User: The target is phosphoglycerate kinase from Gammaproteobacteria.

Target sequence: MDAPVTTFDLLRHGEPAGGPRFRGSVDDPLSPAGWAQLETATAGGAWDRVVCSPLRRCREFAEVLARQRGLECRVETDFREISFGLWEGLTSAQVEAAYGAALANFWNDPVAHPPPQGEPLADFCARVETAWQRLIADSRGQRVLVVAHGGTIAMLLRSVLGMPLSHSWRVRMGYAGQARLRLDHTPHGVLMALLRLDPGV

Starting nanobody, numbered sequentially: EVQLVESGGGVVQPGRSLRLSCAASGFTISGYSMHWVRQAPGKGLEWIGNINTKGNKLYNPSLKSLVTISRDDSTNTLYLQMNSLRAEDTAIYYCARADQSREGKEYWGKGTLVTVSS

Structure prediction before any mutation:
Amino acid sequence: MDAPVTTFDLLRHGEPAGGPRFRGSVDDPLSPAGWAQLETATAGGAWDRVVCSPLRRCREFAEVLARQRGLECRVETDFREISFGLWEGLTSAQVEAAYGAALANFWNDPVAHPPPQGEPLADFCARVETAWQRLIADSRGQRVLVVAHGGTIAMLLRSVLGMPLSHSWRVRMGYAGQARLRLDHTPHGVLMALLRLDPGV
Amino acid sequence: EVQLVESGGGVVQPGRSLRLSCAASGFTISGYSMHWVRQAPGKGLEWIGNINTKGNKLYNPSLKSLVTISRDDSTNTLYLQMNSLRAEDTAIYYCARADQSREGKEYWGKGTLVTVSS
């Protein structure tokens, strides 16, 4: 009767120093606004553990939060953001100016239209999915906070919602946006649901 | 209209303490999340810590034992107390206002230089 319930709160990092840009592997820290956004977003939450991307904009806040609350914080290397290749460091306006329709093509069909020298979406999906399945198996019955990136969260939501990989960017999340997932571990399988989506800023 | 003016920087010897001030005008300091950030020569920005609208404080773990943030609402001033200063604490120190709302704009002071030198 009592199936174990696992919850995941998927939290996108706050605004990084230097403002909105395609970052991927660029390791900028959070701005003061980013810290404030994440502090606000987590103020009412309660978790048993924290898992985060290795990148500073996720990890630095995750470590502060975990220490403050006496929680274990695990760095998951495979939750790092998709590499945007030559777009890294550029704003959307700069990418549009330099690469024209490539930006729109990427948003509409990222499988067919990766950023130049960027990480293929299928490779990104594979590493995130593998890490996700390990995390699910490792977190049975727990409340888990995952501090990660827009791309990473999109892959996790894609997995739970059964979205085609080409449509991964149709769920968009601003800074400090959150998604709450519920997994019910029943004898007949795991029932997964998206309970809440807060788009952030 | 919104202004943040840092002061209290200068040359200090290693091991000494220093208190920086950030005088705010054009807004009430207790209504916002107030932050200290520093940038050492040739380095990126390093967040020091904040005090939020409820008065709760967070600190960069690497600096937690060395710094204290406070504010005085009656003078509309933010403070950073730094103790046991080291050469690696040489930096420009900025205060910043961050709005906790999703639409808030971030404001920075011009910074004050702290040089820790023998």

Expert: Each variant's structure and change in binding come from a model's assessment of the interface, not from measurement.

User: The binder's R102, in CDR3, forms a salt bridge with target D198 and rests against G200 and V201. Tighter or looser binding after R102→N?

Expert: Much looser, by prediction. No reliable pose emerges, but asparagine is short and neutral, so losing the salt bridge is the likely cause.

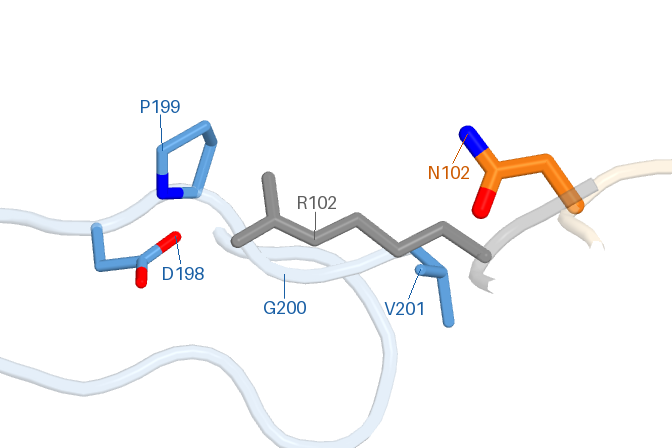
R102→N near target D198, G200 and V201, with the old side chain gray, the new one orange and target residues blue. Each close-up shows one of several predicted models, with close polar atoms joined by dashes; only those that persist from model to model count as bonds in the text.

User: In CDR2, N52 hydrogen-bonds to target E39. Is the N52→D mutant going to bind worse?

Expert: Yes, it is predicted to bind far worse, and its placement is uncertain. Aspartate probably trades a hydrogen-bond donor for a charge that repels E39.

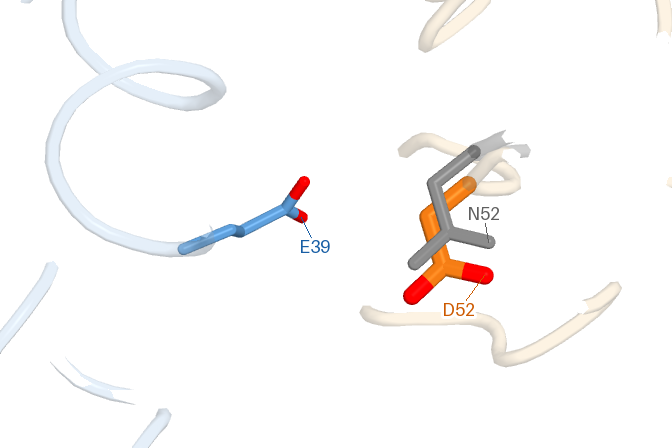
N52→D beside target E39.

User: The binder's L58, also in CDR2, lies against target E39, V64 and Q68. True or false: L58→Q binds less tightly than the starting design.

Expert: True; predicted binding is much weaker, with no dependable pose. A polar amide presumably makes a poor partner for V64.

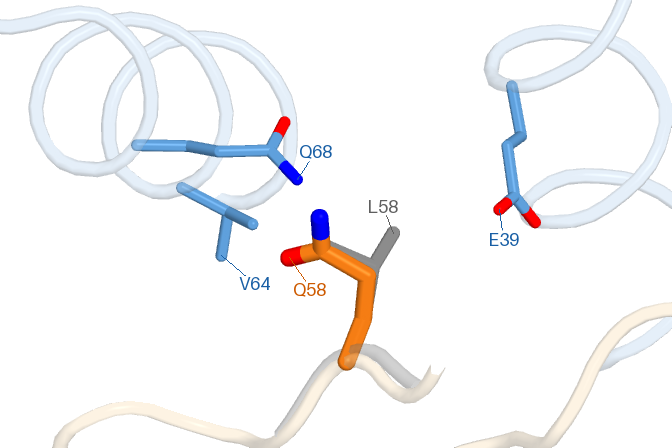
L58→Q laid onto the earlier design's pose, with target E39, V64 and Q68.

User: If that same leucine were replaced through L58→F, would binding suffer?

Expert: Yes, binding is expected to suffer. The new contacts are unclear, but the rigid ring may be too bulky, despite being hydrophobic.

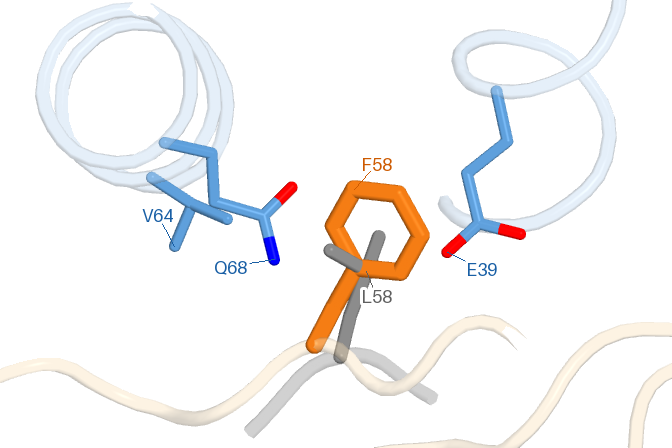
L58→F with target E39, V64 and Q68.

User: Could L58→I, at the same patch, give a tighter hold?

Expert: No, the modelled hold is far looser, without a convincing pose. Isoleucine matches leucine in size but branches nearer the backbone, which suggests that shape matters here.

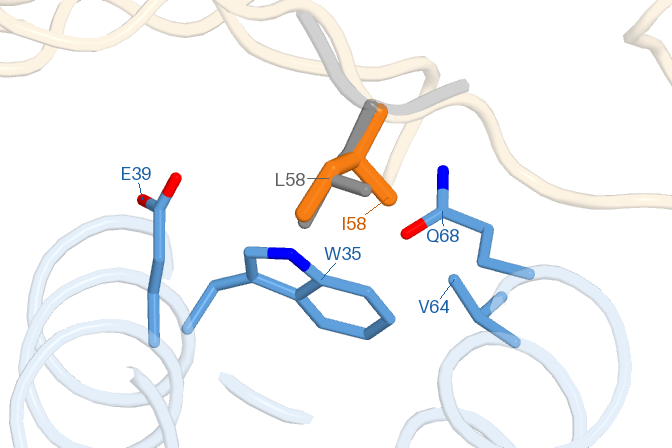
L58→I among target W35, E39, V64 and Q68.

User: A98 in CDR3 touches target P32 and A33. How does predicted affinity change with A98→V?

Expert: Predicted affinity rises sharply, making this mutant the current lead. Valine keeps both contacts and also reaches target A36. Its two extra methyl groups probably fill space against these small, nonpolar helix residues.

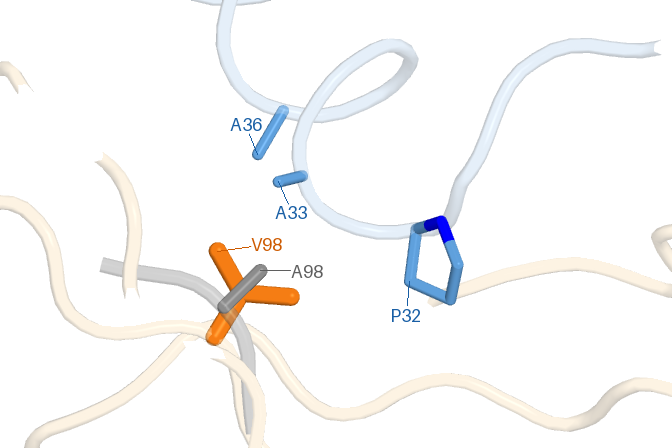
A98→V with target P32, A33 and A36.

User: S33 in CDR1 only grazes target A36. Tighter or looser after adding S33→R to the current lead?

Expert: Far looser in the prediction, which gives no trustworthy pose. Arginine may simply be too large to fit beside the helix.

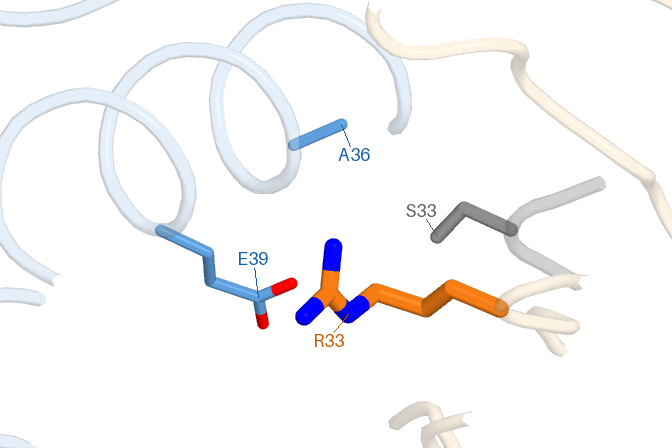
S33→R near target A36 and E39.

User: G104 in CDR3 has only slight contact with target A33. Is G104→I going to bind worse?

Expert: Yes, computed binding is worse. Isoleucine meets target Q37, and binder Q100 gains contact with target A36 and a hydrogen bond to T40, but binder R102 loses target V201. The bulky residue may shift the loop at a cost the added contacts cannot repay.

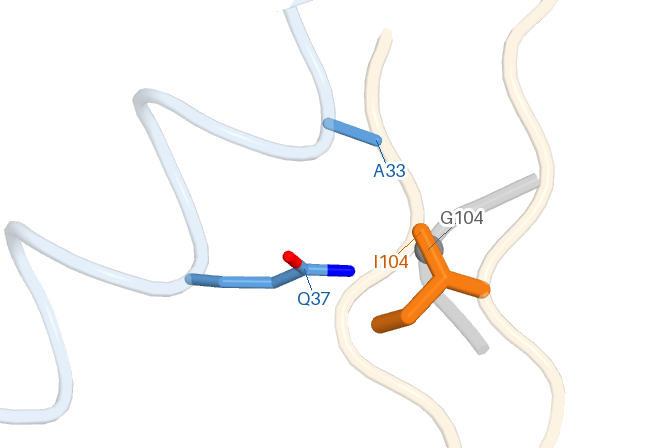
G104→I with target A33 and Q37.

User: E106 in CDR3 sits against target P32 and A33, hydrogen-bonding to S31 and the A33 backbone. True or false: E106→Q binds less tightly than the current lead.

Expert: True, much less tightly by prediction, and the pose is unreliable. Exposed backbone NH groups at the start of a helix favor a negative charge, which may explain why the similarly shaped but neutral glutamine falls short.

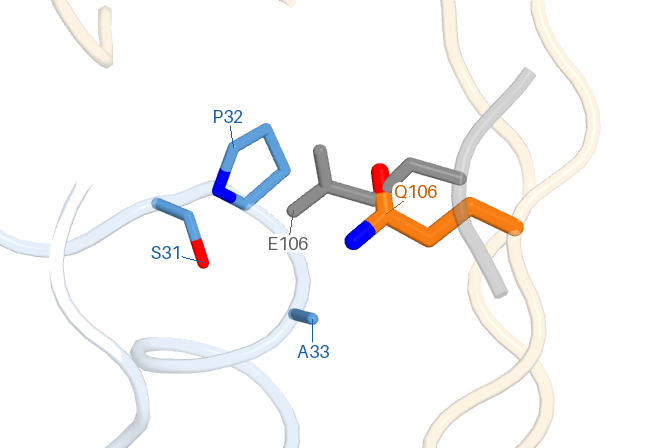
E106→Q with target S31, P32 and A33.

User: In the current lead, L58 touches target E39 and V64. If L58→M were made, would binding suffer?

Expert: No, predicted binding improves, and M58 joins V98 in the current lead. Methionine retains both contacts and adds target W35. Its flexible, unbranched, nonpolar chain seems to fit where polar glutamine, rigid phenylalanine and branched isoleucine do not.

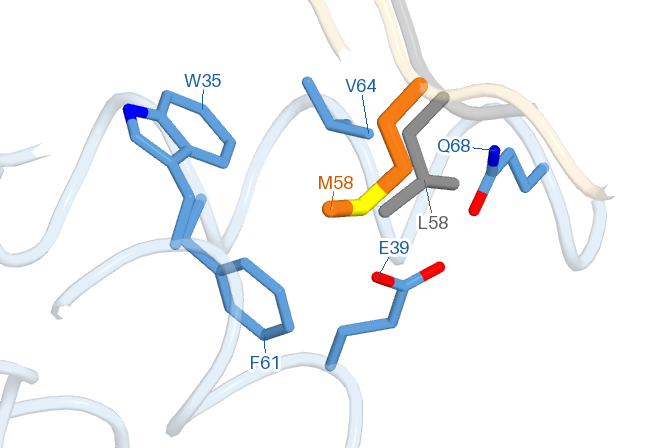
L58→M among target W35, E39, F61, V64 and Q68.

User: Binder E106 still bonds to target S31 and the A33 backbone. Could E106→R give a tighter hold?

Expert: No, a far looser hold is expected, with no settled pose. Arginine reverses the charge and cannot accept those hydrogen bonds. Together with the glutamine result, this points to a need for the carboxylate.

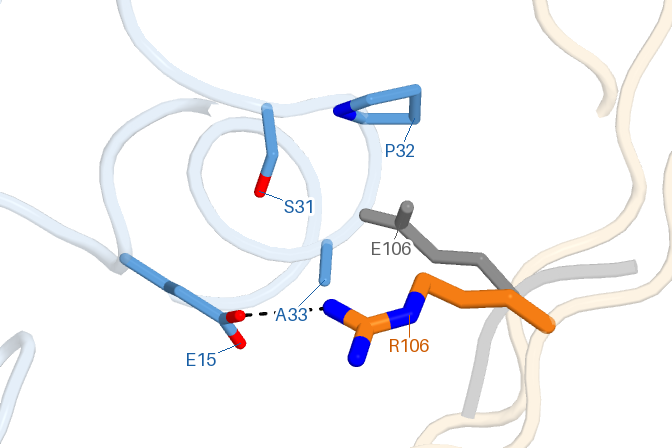
E106→R near target E15, S31, P32 and A33.

User: G31 in CDR1 makes no consistent target contact. What does G31→D do to predicted affinity?

Expert: Predicted affinity holds steady, and the substitution is not kept. Aspartate finds no lasting partner either, probably because it lies outside the interface.

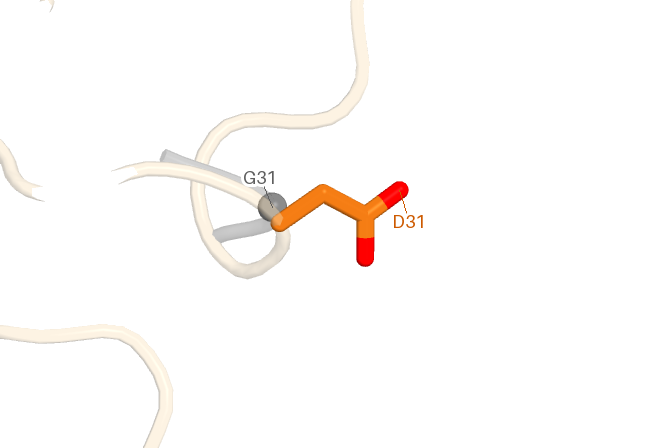
G31→D, with no target residue close enough to draw.

User: N56 in CDR2 just brushes target E39. Tighter or looser after N56→K?

Expert: Neither, really, in the model, so N56 stays. Lysine also only skims E39, apparently without forming a useful salt bridge.

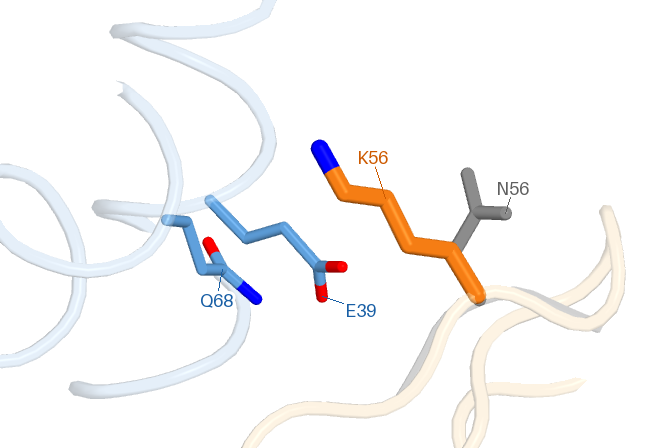
N56→K near target E39 and Q68.

User: The binder's H35, in CDR1, rests on target P32. Is H35→L going to bind worse?

Expert: Yes, far worse according to the prediction, which leaves its contacts uncertain. Leucine may be unable to reproduce the fit of a flat ring against proline.

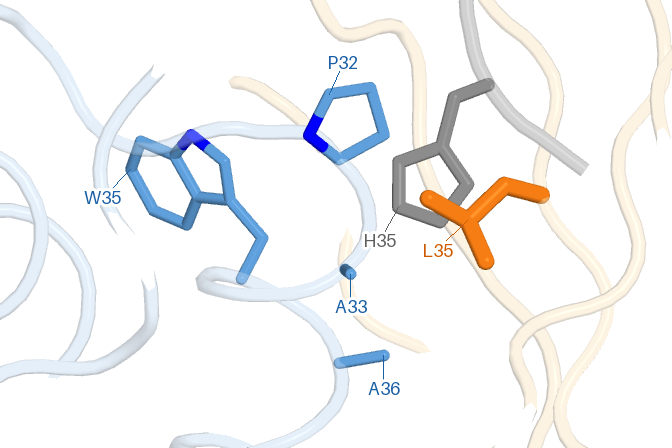
H35→L with target P32, A33, W35 and A36.

User: True or false: H35→N, at that same contact with target P32, binds less tightly than the current lead.

Expert: True; modelled binding is much weaker, again without a reliable pose. Since neither a nonpolar nor a smaller polar replacement serves, the histidine ring itself probably matters.

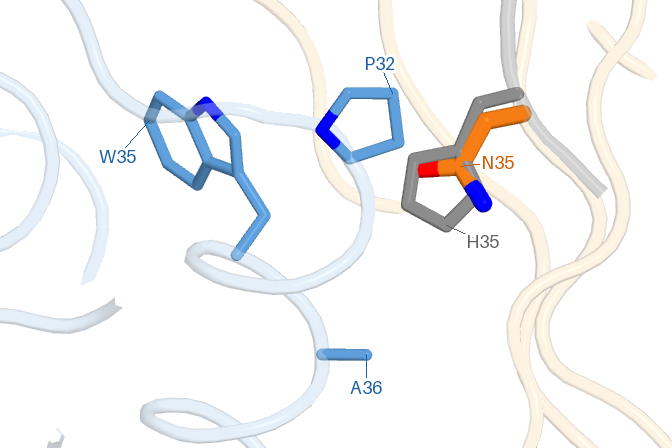
H35→N with target P32, W35 and A36.

User: Binder G104 still hardly reaches target A33. If G104→A were made, would binding suffer?

Expert: No, binding is predicted to improve, and A104 enters the current lead. Alanine nestles against target A33 and Q37. One methyl group likely adds packing without the disturbance that isoleucine brings.

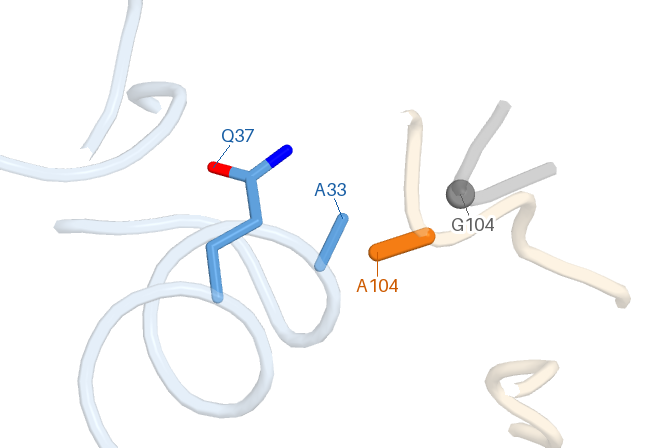
G104→A with target A33 and Q37.

User: E103 in CDR3 makes a backbone hydrogen bond to target Q37. Describe the change in predicted affinity with E103→R.

Expert: Predicted affinity falls, so E103 stays. Arginine holds no stable contact with the target. A backbone bond need not depend on the side chain, so the cause is unclear, though the loop may shift.

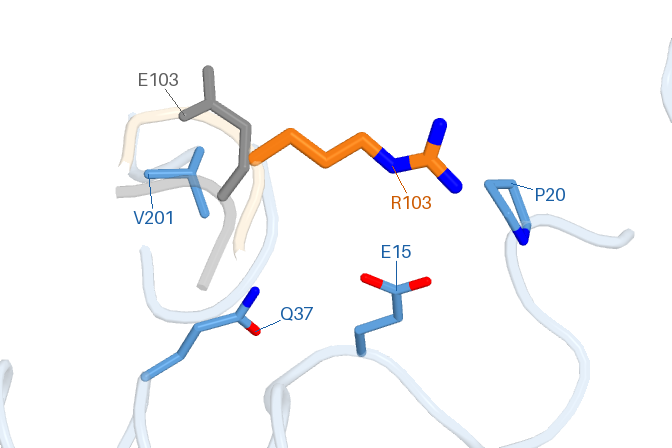
E103→R near target E15, P20, Q37 and V201.

User: Which design ranks best overall, and what does this target want from a binder?

Expert: The best is A98→V + L58→M + G104→A, predicted to bind far more tightly than the start, with a confidently modelled interface.

Final sequence: EVQLVESGGGVVQPGRSLRLSCAASGFTISGYSMHWVRQAPGKGLEWIGNINTKGNKMYNPSLKSLVTISRDDSTNTLYLQMNSLRAEDTAIYYCARVDQSREAKEYWGKGTLVTVSS

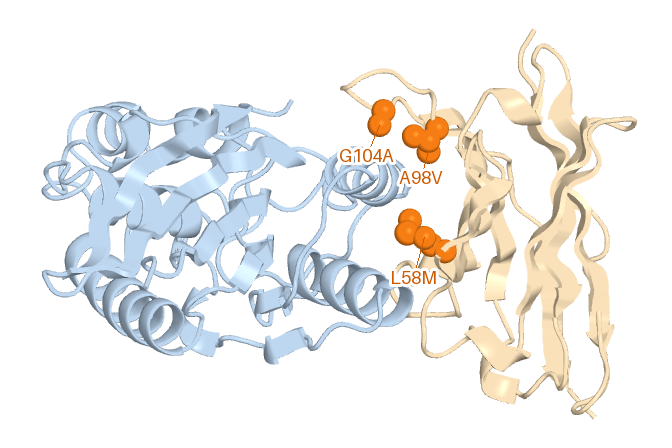
The final complex, with the target pale blue, the binder pale orange and side chains that differ from the start as orange spheres.

The predictions favor close packing along the target helix that carries P32, A33, A36 and Q37. On the binder, that means histidine at 35, valine at 98 and a small alanine at 104, with glutamate at 106 bonding to target S31 and the A33 backbone. Glutamate is also preferred to arginine at 103. The binder's framework residues W108 and W47 cover target P32 and W35 respectively, though neither is varied.

Around target E39, the predictions favor neutral hydrogen-bond donors, supplied by binder N52 and the untested N50, and a flexible methionine at 58 that also reaches target W35 and V64. Binder position 102 is best left as arginine, paired with target D198.

They argue against an acid at binder position 52, losing the charge at 102 or 106, bulky residues at 33 or 104, giving up the ring at 35, and polar, aromatic or beta-branched side chains at 58. The charges tried at 31 and 56 make little predicted difference.